Designing an antibody against ribosomal protein uS17

How does an antibody grip a surface where flexible, charged side chains mingle with hydrophobic patches and polar strand backbone? Each polar group it buries gives up water and needs a new partner. This is the problem posed by bacterial small ribosomal subunit protein uS17.

Target sequence: MKQNQARKQTRIGVVIGTKMQKTVTVLVERQVQHPLYKKFIRRKKKYLAHDEYEKCKVGDVVRIVETRPISKRKRWRVQEIIGLSPSKEKTIEEKKNDTSSDTSQSS

Starting antibody variable domains: VH: DVKLVESGGGLVKLGGSLKLSCAASGFTLSSYIMSWVRQTPEKRLELVATIFPSFDLKYHPDTMKGRFTISRDNAKNTLYLQMSSLKSEDTALYYCARSLEEDSTEIAYWGQGTTLTVSS VL: DVVMTQTPLSLPVSLGDPASISCRSSQSLLLSDGDNLLHWYLQKPGQSPKLLIYKASNRASGVPDKFSGSGSGTDFTLKISRVEAEDQGVYFCSQSLKGRITFGGGTKLEIK

Backbone model:
């Protein structure tokens, strides 16, 4: 069987919910062309994705991959955590600045 | 046909600033993972920045962070790289790059590049 | 950062002979779905890099079948079954985990 002929769809989005066991809600934004008016519009869609090890947190940027149904409504699985959303990244940057300034000014 | 045309390179003094542009045609720029990659005089290839389709999420390597900012203007189908606090090691040929498919991370299409030279 | 180590740095080859280039990564490039995010590029003199092989073993459009990629995890190989003059240039491996792309140092292939 040639694995390179299987079409696995993936999506990149932001985790917006983690309240269910081993399940995250991922918000994906895509820019699509309206078929009639030909203008580009932004569409947002929520996906339920399996997070086997419960490593995802709200604000994480993740790649999800289409898979066999894990449950009645879960057809996606978290493939990797890519990074942090801009707002969460700003919070971490502010913490780094606070801790580093005390040690760098001793002279 | 996918076409990427970089512009805006030139000679800049240490500590200076410069904005590179990449005009894209043949595809919708906002649908793909886009990158800036530079080739140093020693011929090493280094990622400078990546921008993702979803929410215009961005990645900059630590050595570029705070100095370089990737952005795009979807109405103009144009990718940008704003560079500041330029150092001599930033001298390189800068390529605009696109992924193979909308949801893939490899680079498949490269422009011809635009040269940045940072002089003391 | 994922460090990519390429060997050899220089590869002189007789016309018509096979060639092999090795690439090693500091982290596994194998995703849970079986894909290896390891890619190969050829940069001919005076040109931009061009994609040869993506995801370890898939040839890009228009790439001759004399180029083949293999390996998984951390160790990867590019093979050229019969080297011709137009194959000269610098070969790069690259990883793309999380879109945080890094490149190997390159292998310069020359006809001796």

Every verdict on binding here comes from computed assessments of predicted structures, with nothing measured. Numbering is sequential along each chain. Each variant is built on, and compared with, the best design so far, called the template.

What happens when heavy-chain S54N is combined with light-chain D35E and R100Y? The variant is expected to be a far weaker binder. In the template, heavy-chain S54 hydrogen-bonds to the backbone of target I12 and E29, light-chain D35 forms a salt bridge with target K8, and light-chain R100 bonds to the backbone of target I82. The variant cannot be placed reliably on the target, and no single substitution can be blamed.

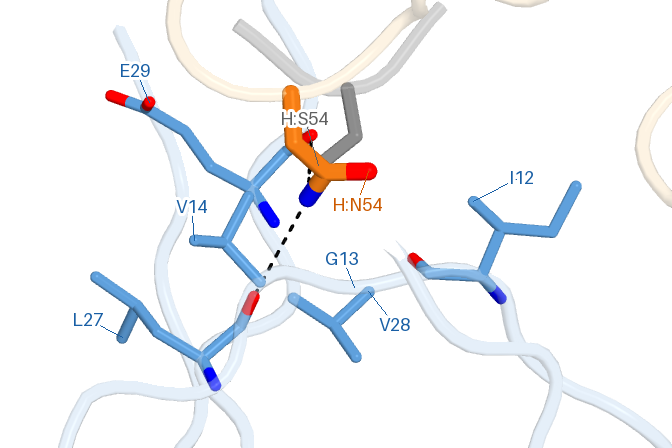
Heavy-chain S54N near target I12 and E29, with the old side chain gray, the new one orange and target residues blue. Throughout, dashed lines are the polar contacts of just the one model drawn; the text counts only contacts that most of the models share.

What about heavy-chain S54Y alone, in the CDR-H2 loop? It is predicted to be strongly deleterious. No dependable binding geometry emerges, probably because serine's small hydroxyl reaches the target backbone in a space too tight for tyrosine.

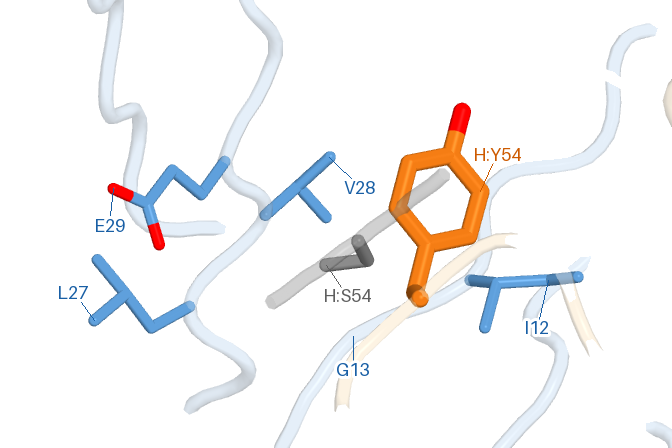
Heavy-chain S54Y near target I12, G13 and E29.

How do heavy-chain F52A and S54N fare with light-chain K98Y? Much weaker binding is expected. Heavy-chain F52 normally rests against target I12 and I82, while light-chain K98 touches I82 and bonds through its backbone to target E80. The new complex is too uncertain to show which loss matters.

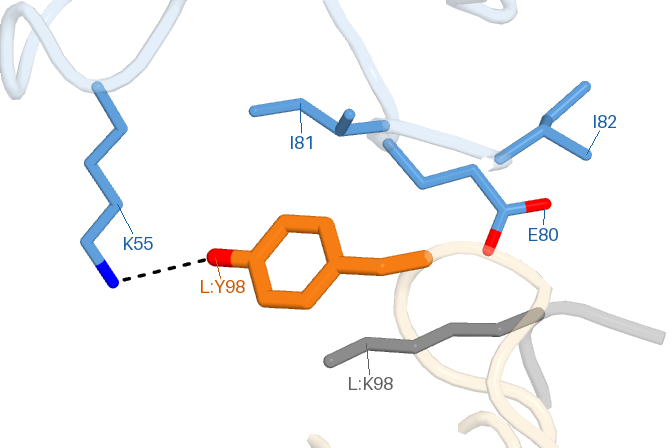
Light-chain K98Y near target E80, I81 and I82.

And light-chain K98N by itself, in CDR-L3? This too is predicted to be highly deleterious, leaving no trustworthy arrangement. Asparagine has the same backbone, so the likelier loss is lysine's long hydrocarbon stem lying against target I82.

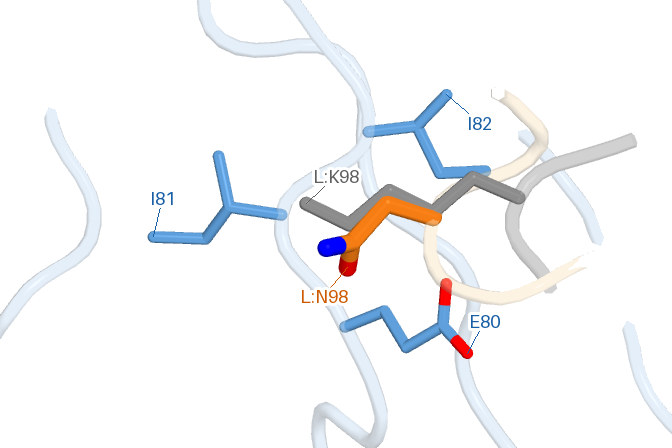
Light-chain K98N near target E80, I81 and I82.

What does heavy-chain S31K do in CDR-H1? The prediction is neutral, and the template stays. Serine has no lasting target contact and lysine only grazes target R30, so little seems to be at stake.

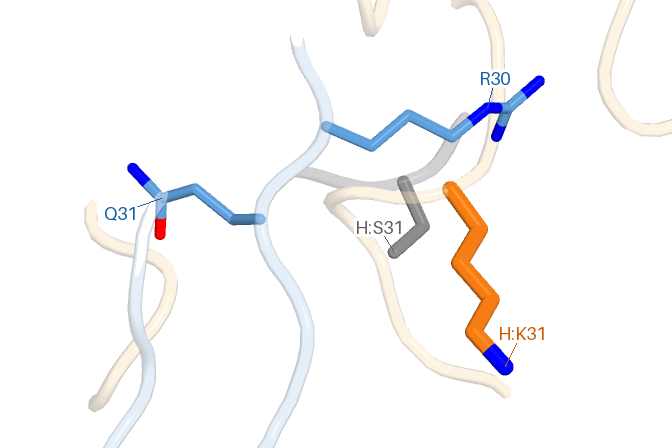
Heavy-chain S31K near target R30 and Q31.

What follows from heavy-chain F55N, L57H and T105I together? A weaker binder is expected. Heavy-chain F55 covers target V14, L27 and E29, whereas asparagine merely brushes V14 and E29. Histidine keeps leucine's contacts with target V61 and P86 and adds a bond to the L84 backbone, while heavy-chain position 105 stays marginal. The antibody also shifts, losing contacts with target I12, R77 and Q79, so the new bond apparently cannot offset the losses.

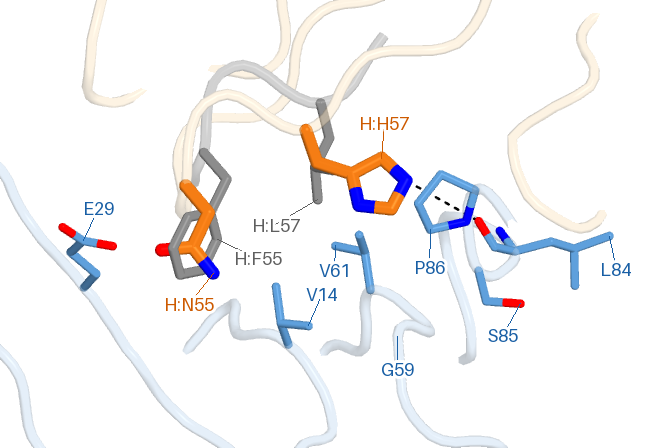
Heavy-chain L57H and F55N near target V14, E29, V61, L84 and P86.

How does heavy-chain F55L, which keeps the position hydrophobic, compare? It is predicted to be severely deleterious. The model finds no convincing fit, suggesting that branched leucine cannot replace a flat ring across target V14, L27 and E29.

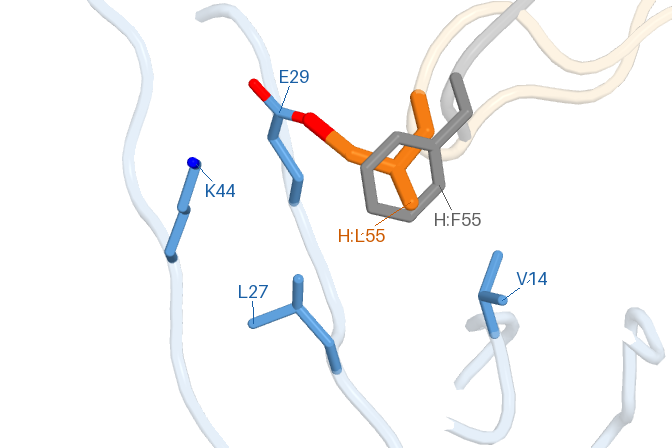
Heavy-chain F55L near target V14, L27 and E29.

What of heavy-chain F55H and S104T with light-chain N58I? The combination is predicted to be neutral and is not kept. Histidine covers the same patch as phenylalanine, also touching target G13 and bonding to the L27 backbone, although heavy-chain F52 loses target I12. The other new residues make no steady contact. This fits a preference for a ring at heavy-chain position 55.

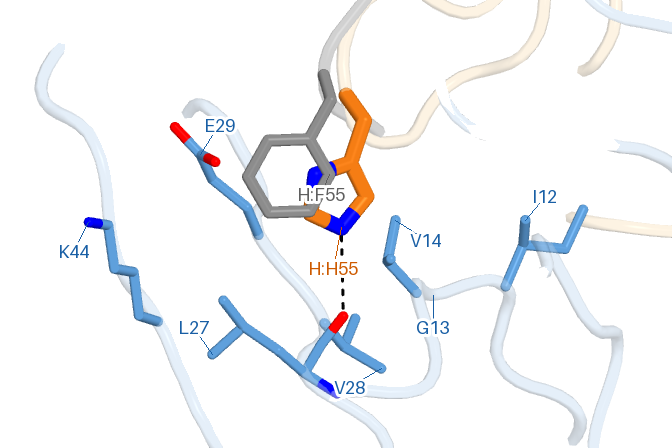
Heavy-chain F55H near target G13, V14, L27 and E29.

What is the effect of heavy-chain P53R, in the same loop? It is predicted to be beneficial, and the variant becomes the template. Proline hardly reaches target E29, whereas arginine lies against target R30 despite their shared positive charge. Heavy-chain D103 trades a bond to target R63 for one to the I12 backbone, and light-chain D33 settles against target Q79. These gains plausibly outweigh the repulsion.

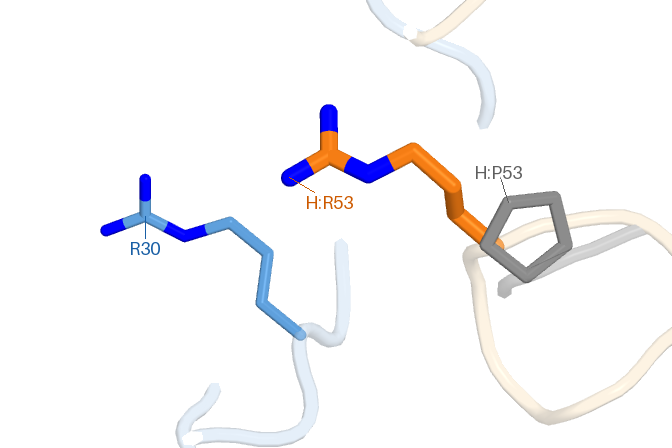
Heavy-chain P53R beside target R30.

Where do heavy-chain F52Y, E101D and S104T lead? The variant is expected to be a stronger binder, and all three carry forward. In CDR-H3, heavy-chain E101 only skims target K8, but aspartate forms a salt bridge with target R7. Tyrosine keeps the contact with target I12 but not I82, and threonine, like serine, scarcely meets target T10. The salt bridge is a plausible cause, though it is not isolated here.

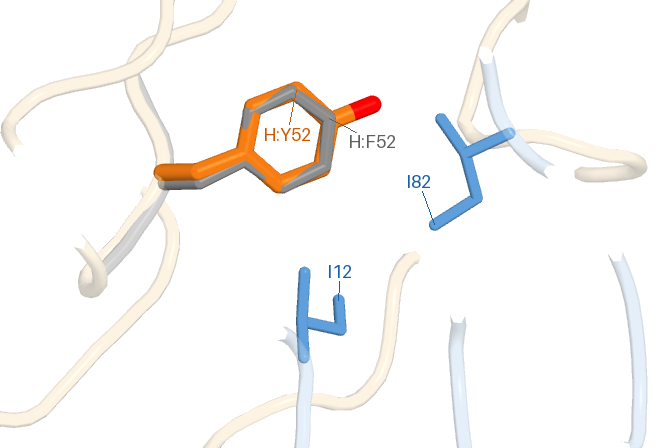
Heavy-chain F52Y near target I12 and I82.

Does light-chain L97S, in CDR-L3, change anything? Predicted binding is about the same, so leucine stays. Either residue only brushes target E80, and the loss of packing between light-chain D33 and target Q79 seems to cost little.

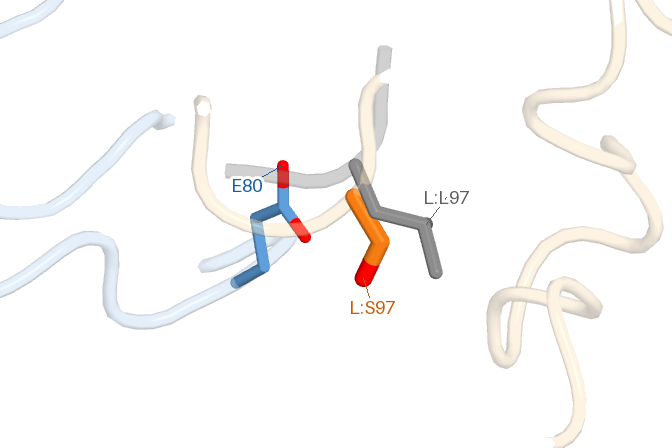
Light-chain L97S beside target E80.

How do heavy-chain E102D and T104D perform? The pair is predicted to be beneficial and enters the template. Both old residues only graze target T10. Now heavy-chain D102 rests on target Q9 and bonds to the T10 backbone, while heavy-chain D104 forms a salt bridge with target R7 and hydrogen-bonds to T10. Short acidic side chains appear to suit this basic, polar stretch, even as like charges draw near target R7 and R11.

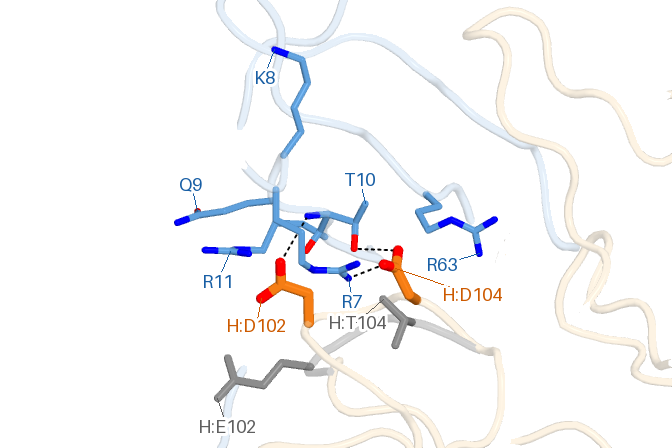
Heavy-chain E102D and T104D near target R7, Q9 and T10.

What comes of heavy-chain D101W? It is predicted to be neutral, and aspartate is retained. Tryptophan lies against target R7, which loses its salt bridges to heavy-chain positions 101 and 104. Aromatic rings pair well with arginine, which may compensate.

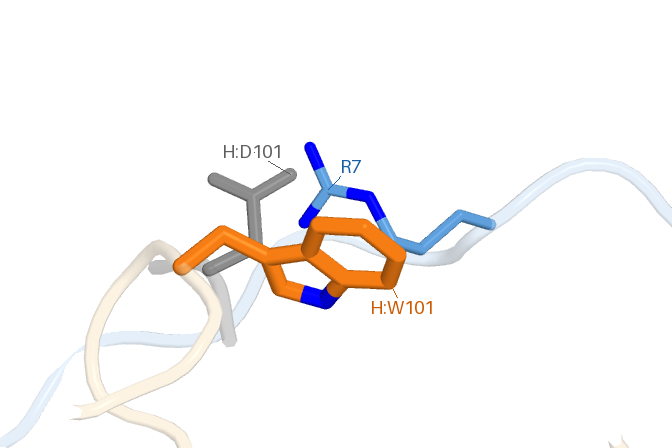
Heavy-chain D101W beside target R7.

What if heavy-chain I33N, D102E and D103E arrive together? The variant is expected to be a weaker binder and is dropped. Heavy-chain E102 loses hold of target Q9 and T10, while heavy-chain E103 keeps a salt bridge with target R30 but gives up I12. Heavy-chain position 33 remains peripheral. Charge is unchanged, so glutamate's extra length is a reasonable suspect, though I33N may contribute.

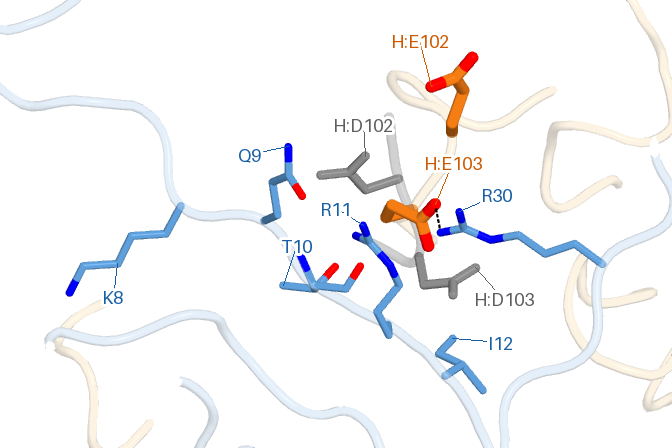
Heavy-chain D103E and D102E near target Q9, T10, I12 and R30.

How does heavy-chain R53S fare alongside light-chain N58G? The pair is predicted to be deleterious, so the template stands. Serine removes the repulsion with target R11 and R30 but also the packing against R30, and heavy-chain D102, D103 and D104 each lose a contact. Light-chain position 58 has no steady contact either way, which points to the missing arginine as the likelier cause.

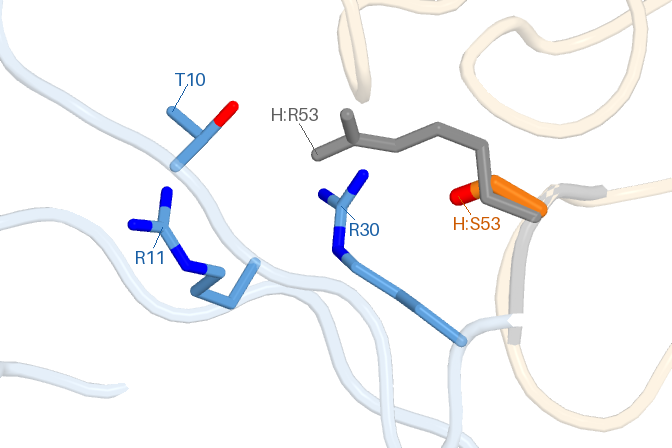
Heavy-chain R53S near target T10, R11 and R30.

The best design carries heavy-chain F52Y, P53R, E101D, E102D and S104D, and is expected to be a far stronger binder than the starting antibody.

Its sequence: VH: DVKLVESGGGLVKLGGSLKLSCAASGFTLSSYIMSWVRQTPEKRLELVATIYRSFDLKYHPDTMKGRFTISRDNAKNTLYLQMSSLKSEDTALYYCARSLDDDDTEIAYWGQGTTLTVSS VL: DVVMTQTPLSLPVSLGDPASISCRSSQSLLLSDGDNLLHWYLQKPGQSPKLLIYKASNRASGVPDKFSGSGSGTDFTLKISRVEAEDQGVYFCSQSLKGRITFGGGTKLEIK

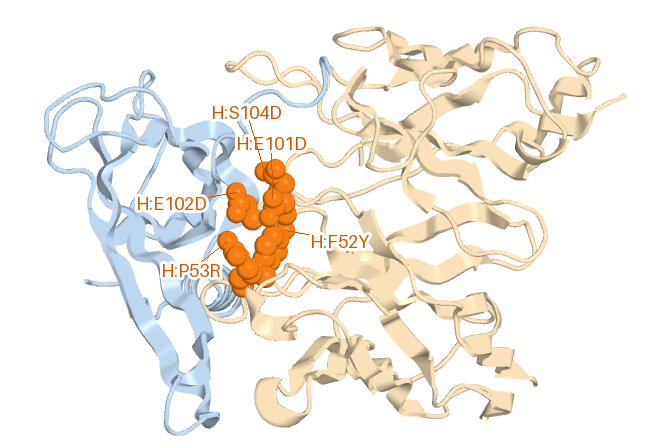
The final complex, with the target pale blue, the antibody pale orange and side chains that differ from the start as orange spheres.

What, then, does this target want? In heavy-chain CDR-H2, the predictions favor an aromatic residue at 52 against target I12, arginine at 53 along target R30, a small serine at 54 bonding to backbone, and a flat ring at 55 over target V14 and L27. In CDR-H3 they favor aspartates at 102 to 104 along target R7 to I12, with aspartate or tryptophan at 101. On the light chain, they favor keeping lysine at 98 against target I82.

They argue against enlarging heavy-chain S54, removing the ring at heavy-chain 55 or shortening light-chain K98, and, less certainly, against lengthening heavy-chain D102 and D103. On this charged surface, side-chain length and shape appear to matter alongside charge.